# A minibinder meets an SH3b domain

A tyrosine sits on a strand in the middle of this binding site, offering a partner both a flat ring and a hydroxyl group. It belongs to the target, an SH3b domain-containing protein from Treponema primitia, and the binder is a helical protein of 81 residues. Every structure and binding effect here is computed, and none is measured.

Target sequence: MALLLYGCKRGPEEIPMIPPSTPPLSRSVIGYGVISSSYTHVQNEPAPESVSLGYLRRGSVAEIVERRIITRGGSGEAWIRVNGPYRGWIKEEGVQIYDNEAQAQTASESLSQ

Starting binder: HLRFARREIRRLIRETRKYLSPKQYRRLMRMAEEDVEAAKHRLHRDLAELHKTDRKAYRRAMKIFMESLEEYDAEMRALAA

The two are predicted to dock like this:
Amino acid sequence: MALLLYGCKRGPEEIPMIPPSTPPLSRSVIGYGVISSSYTHVQNEPAPESVSLGYLRRGSVAEIVERRIITRGGSGEAWIRVNGPYRGWIKEEGVQIYDNEAQAQTASESLSQ
Amino acid sequence: HLRFARREIRRLIRETRKYLSPKQYRRLMRMAEEDVEAAKHRLHRDLAELHKTDRKAYRRAMKIFMESLEEYDAEMRALAA
Repeated sequence: MALLLYGCKRGPEEIPMIPPSTPPLSRSVIGYGVISSSYTHVQNEPAPESVSLGYLRRGSVAEIVERRIITRGGSGEAWIRVNGPYRGWIKEEGVQIYDNEAQAQTASESLSQ
Repeated sequence: HLRFARREIRRLIRETRKYLSPKQYRRLMRMAEEDVEAAKHRLHRDLAELHKTDRKAYRRAMKIFMESLEEYDAEMRALAA
């Protein structure tokens, strides 16, 4: 006669709550920007000395997928990462930001007159 | 406006000629006849490539490019007033 042996498997009792090291999906839209300055560079990094990938003109609408504040000498400059014909970073200065696309399109129409 | 826009982009291509190869210059002038906006974006791309070989030329060329676009925009707004 043999006793049935059973194993108790230790389940995961502790799961580390560590944020993933991979970047979030870059295509999640967090807002809509409308260029209000005459022209602005779209840059490969959120820095004025970085490389210009292209430019946007007044009235252009861009999907915003990231926002970053870059601190230099005790002051912060806001940069937004955009989708569009150029994927890159623009200074938030000279951009009007809206929560939805319809508001941005209306603002774009008034600027593009 | 189209004739004015063509003249302004051709002027800009000539002002930046020293930063362009002969092949780039000819392509840009041909594009300017067909599609002014495409020519502007191509010129920007060609000038931006300078960052790979001559950072100072890149900065000078890009300054000329952007100042010219801002001047053009200001002129167009003044004409519409």

That tyrosine is the target's Tyr55. Each mutant carries one or more substitutions in the binder and is compared with the working design, the best one so far.

## The target's Ser52 loop

Is His44 to Asn, in helix 3, beneficial, detrimental or neutral? Detrimental, the prediction says. The histidine hydrogen-bonds to the target's Ser52 and lies along the stretch from there to Tyr55. The mutant has no reliable pose, perhaps because the smaller asparagine covers too little of that stretch in this arrangement.

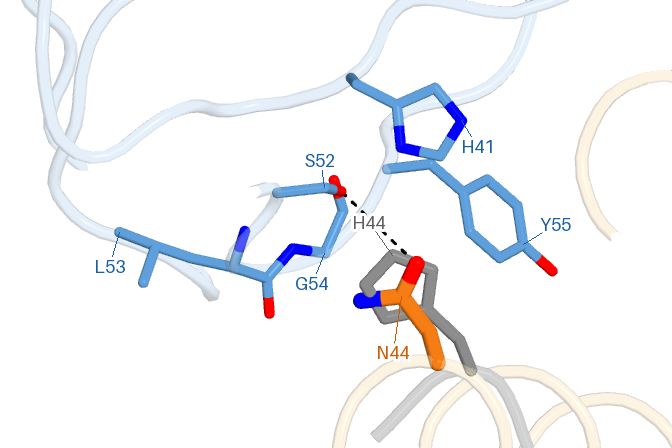
His44 to Asn near the target's Ser52 to Tyr55, with the old side chain gray, the new one orange and target residues blue. Each close-up shows one of several predicted models, with close polar atoms joined by dashes; the text goes by what most predictions agree on, which may be fewer bonds.

Would Tyr58 to Ile, in helix 4, bind better or worse? Far worse, by prediction. The tyrosine hydrogen-bonds to the backbone of the target's Ser52. Isoleucine has neither the reach nor the hydroxyl, which may be why no convincing complex emerges.

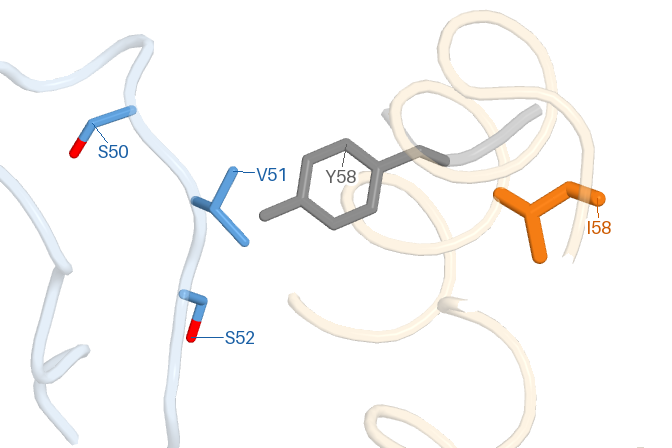
Tyr58 to Ile near the target's Ser50, Val51 and Ser52.

What should we expect from Tyr58 to Met with Arg77 to Ala? Greatly diminished predicted binding, and an uncertain pose. Methionine cannot replace the bond to the target's Ser52. Alanine removes a possible repulsion from the target's Arg58, but also a hydrogen bond to its Ser38. The two effects cannot be separated.

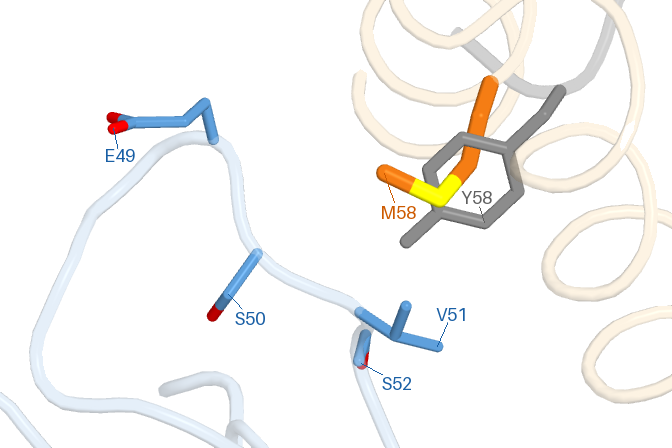
Tyr58 to Met near the target's Glu49 to Ser52.

## Helix 4 and the target's Ser38 to His41

Is Asp73 to Tyr good or bad for binding? Very bad, as modelled. The aspartate hydrogen-bonds to the target's Ser38 and forms a salt bridge with its Arg58. A bulky, neutral ring probably suits this polar spot poorly, and the mutant finds no dependable pose.

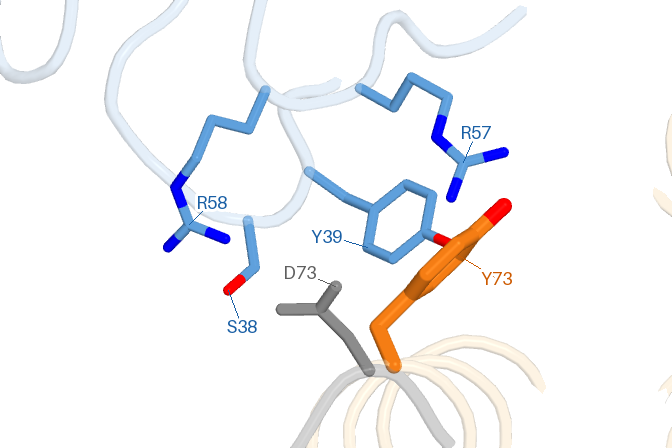
Asp73 to Tyr near the target's Ser38, Tyr39, Arg57 and Arg58.

After Met66 to Asp, how well does the binder bind? Probably far better, according to the prediction. Methionine merely rests against the target's Tyr39 and His41, whereas aspartate hydrogen-bonds to both and still touches Tyr39. Both rings carry polar groups, which plausibly favor a carboxylate.

The pose also shifts. In helix 1, the binder's Glu8 now hydrogen-bonds to the target's Tyr55 and takes over from Glu37 the salt bridge to the target's Arg57. The binder's Leu12 meets Tyr55 as its His41 leaves that ring, and its His44 loses the bond to the target's Ser52. This mutant becomes the working design.

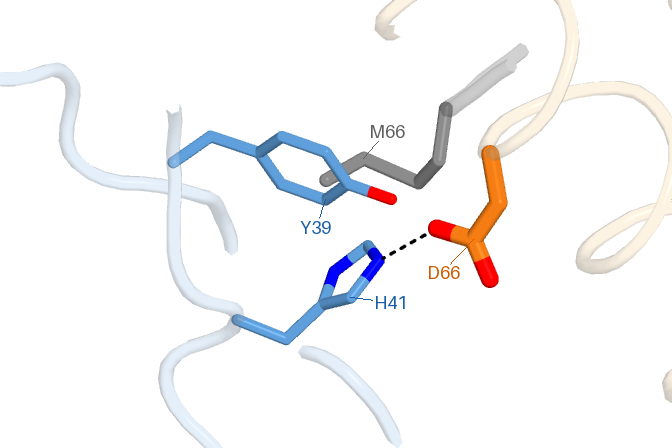
Met66 to Asp near the target's Tyr39 and His41.

## The target's Tyr86 and Glu49 to Gly54

Which label fits the binder's His41 to Arg, in helix 3: beneficial, detrimental or neutral? Neutral, by prediction. Either side chain rests against the target's Tyr86, so the arginine seems to add little, and histidine stays.

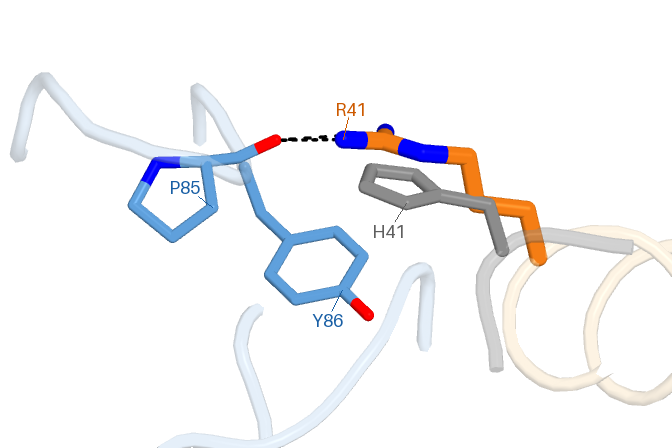
His41 to Arg near the target's Pro85 and Tyr86.

Would His51 to Tyr, in the same helix, improve or weaken binding? Predicted binding drops sharply. Both rings touch the target's Val51, but only histidine hydrogen-bonds to the backbone of its Glu49, a bond the longer tyrosine may be badly placed to make. The binder's Glu8 and Leu12 also lose their contacts, while its His41 and His44 regain their earlier ones.

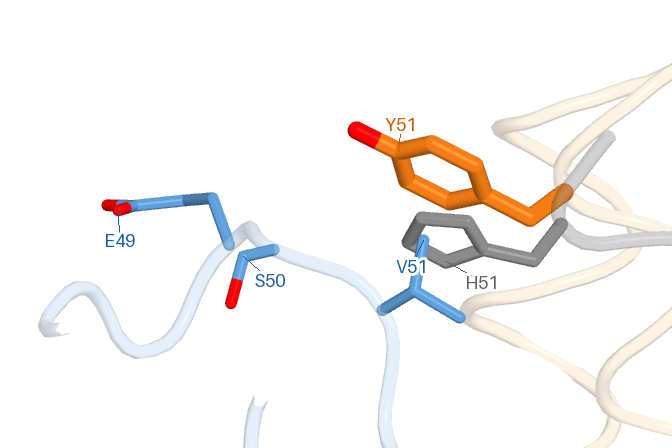
His51 to Tyr near the target's Glu49, Ser50 and Val51.

What is the expected effect of His41 to Arg together with His44 to Asn? Enhanced binding, and both substitutions enter the working design. Arg41 keeps the contact with the target's Tyr86. His44 only lies along the target's Ser52 to Tyr55, whereas Asn44 hydrogen-bonds to both the side chain and the backbone of Ser52 and still touches Leu53 and Gly54.

Since Arg41 alone is neutral, the amide is the likelier source of the gain, though it may need its partner. Asn44 fares worse in the starting design, so its value apparently depends on its surroundings, perhaps on the shifted pose.

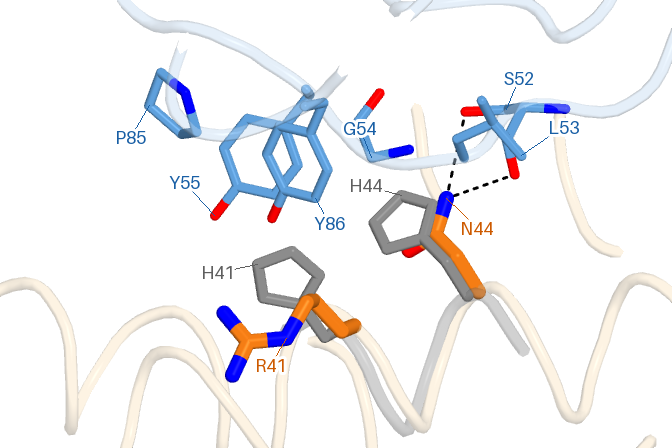
His44 to Asn and His41 to Arg near the target's Ser52 to Tyr55, Pro85 and Tyr86.

Good or bad for binding: Met62 to Gln, in helix 4? Very bad, in the prediction, with no trustworthy pose. Methionine only grazes the target's His41 and Ser52, so the contacts do not explain a loss this large.

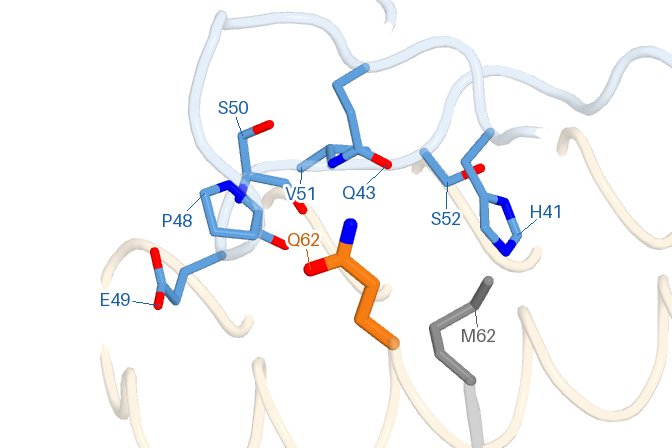
Met62 to Gln near the target's His41, Gln43 and Pro48 to Ser52.

## Along helices 1, 2 and 4

How well does the binder bind after Pro22 to Glu, in helix 2? Probably about as well as before. Neither residue keeps up any contact with the target in the models, and the working design is unchanged.

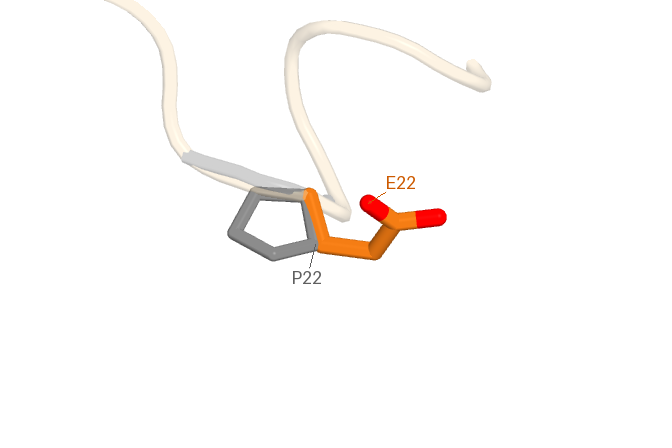
Pro22 to Glu, with no target residue close enough to draw.

Is Arg3 to His, in helix 1, beneficial, detrimental or neutral? It is predicted to be neutral and is not kept. Here too, neither side chain has a lasting partner on the target.

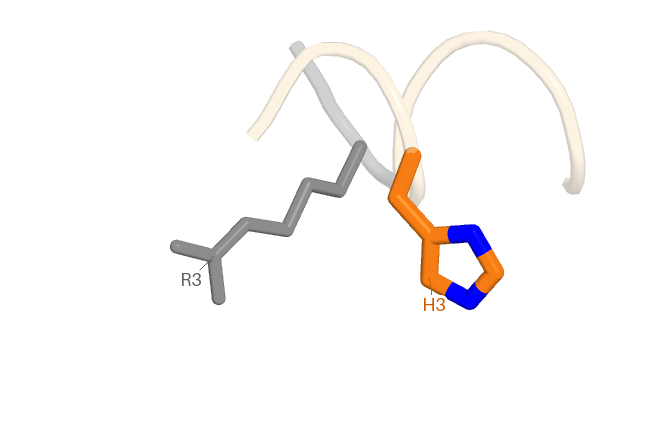
Arg3 to His, with no target residue close enough to draw.

Does Glu33 to Asp, in helix 2, with Glu70 to Asp, in helix 4, bind better or worse? Neither: predicted binding is about the same, so both glutamates stay. Position 33 has no steady target contact either way. Glu70 hydrogen-bonds to the target's Tyr39, which the shorter aspartate only brushes. That bond looks dispensable, possibly because the binder's Asp66 also holds Tyr39.

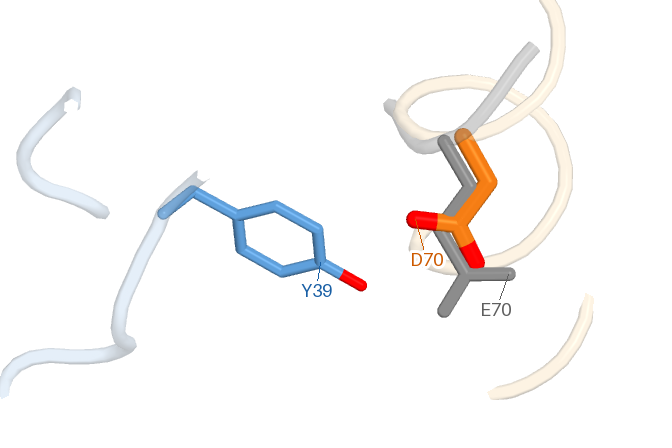
Glu70 to Asp near the target's Tyr39.

## The strand carrying the target's Tyr55

What should we expect from Glu37 to Thr with Asn44 to Asp, both in helix 3? A large predicted loss. Glu37 only skims the target's Tyr86, and threonine makes no lasting contact. The binder adopts a different pose, with Asp44 bonded to the target's Ser38 instead of its Ser52. Losing the amide's hydrogen-bond donor is a plausible cause, but this pair cannot establish it.

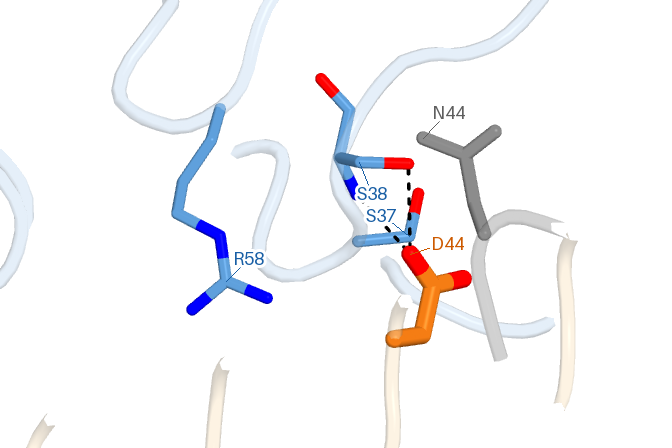
Asn44 to Asp near the target's Ser37, Ser38 and Arg58.

Is Lys40 to Met with Asn44 to His good or bad? Bad, as computed. Lys40 lies against the target's Tyr55, which methionine hardly reaches. His44 keeps one hydrogen bond to the target's Ser52 but lacks the one to its backbone. The pose shifts, and the binder's Glu37 replaces Glu8 at the target's Tyr55 and Arg57. Either substitution could be responsible.

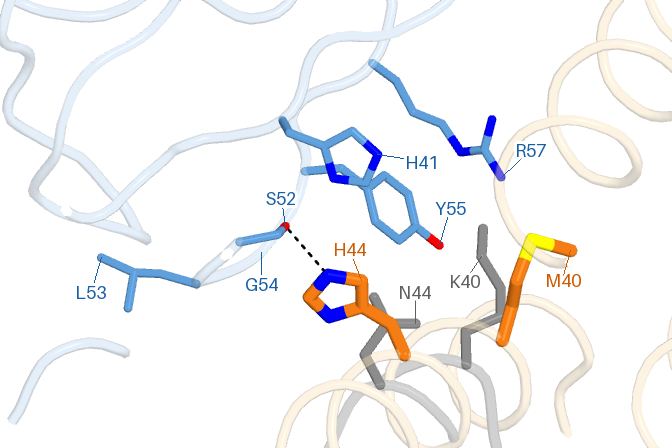
Asn44 to His and Lys40 to Met near the target's His41, Ser52 to Tyr55 and Arg57.

After Glu8 to Asp and Tyr58 to Asn, how well does the binder bind? Probably far less well, and the models offer no credible pose. Glu8 reaches the target's Tyr55 and Arg57, and Tyr58 the backbone of its Ser52. Both replacements may be too short, though their shares of the loss are unknown.

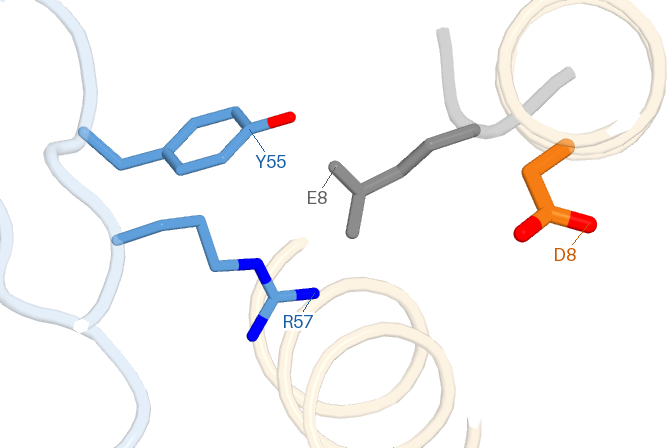
Glu8 to Asp near the target's Tyr55 and Arg57.

Which label suits Leu12 to Ile, in helix 1? Neutral, by prediction, so leucine stays. Both hydrophobic side chains sit against the target's Tyr55. The binder's Leu69 and Arg77 part from the target's Arg57 and Arg58 respectively, with little apparent net effect.

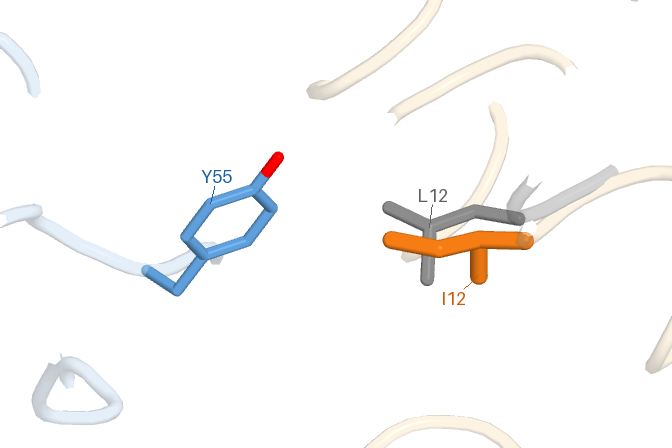
Leu12 to Ile near the target's Tyr55.

## What this target wants

The best design carries His41 to Arg, His44 to Asn and Met66 to Asp. It has a confidently modelled interface and is predicted to bind far better than the start.

Final binder: HLRFARREIRRLIRETRKYLSPKQYRRLMRMAEEDVEAAKRRLNRDLAELHKTDRKAYRRAMKIFDESLEEYDAEMRALAA

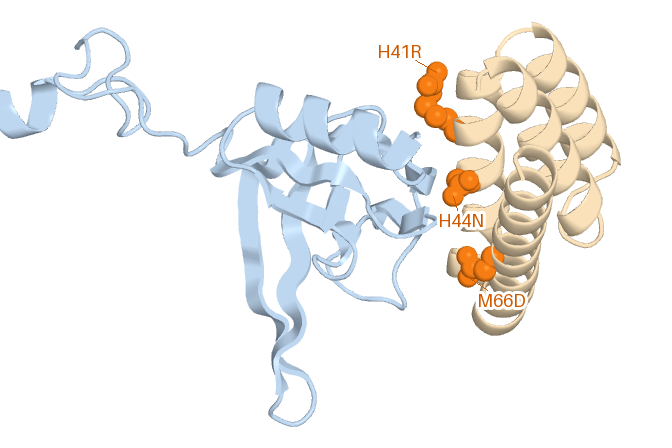
The final complex, with the target pale blue, the binder pale orange and the changed side chains as orange spheres.

The predictions favor hydrophobic cover for the target's Tyr55, supplied by the binder's Leu12, Phe65 and Leu69, with Glu8 bridging the target's Tyr55 and Arg57. Around this they favor well-placed polar groups. The clearest is aspartate at binder position 66, facing the target's Tyr39 and His41. With that in place, and alongside Arg41, asparagine at 44 suits the target's Ser52. The binder's Tyr58 and His51 bond to the backbone of the same loop, and its Asp73 meets the target's Ser38.

The predictions argue against tyrosine at binder positions 51 and 73, glutamine in place of Met62, and replacing Tyr58, since every mutant lacking it fares far worse. Aspartate at 44 is suspect, though tested only in a pair. Positions 3, 12, 22, 33, 41 and 70 tolerate the substitutions tried.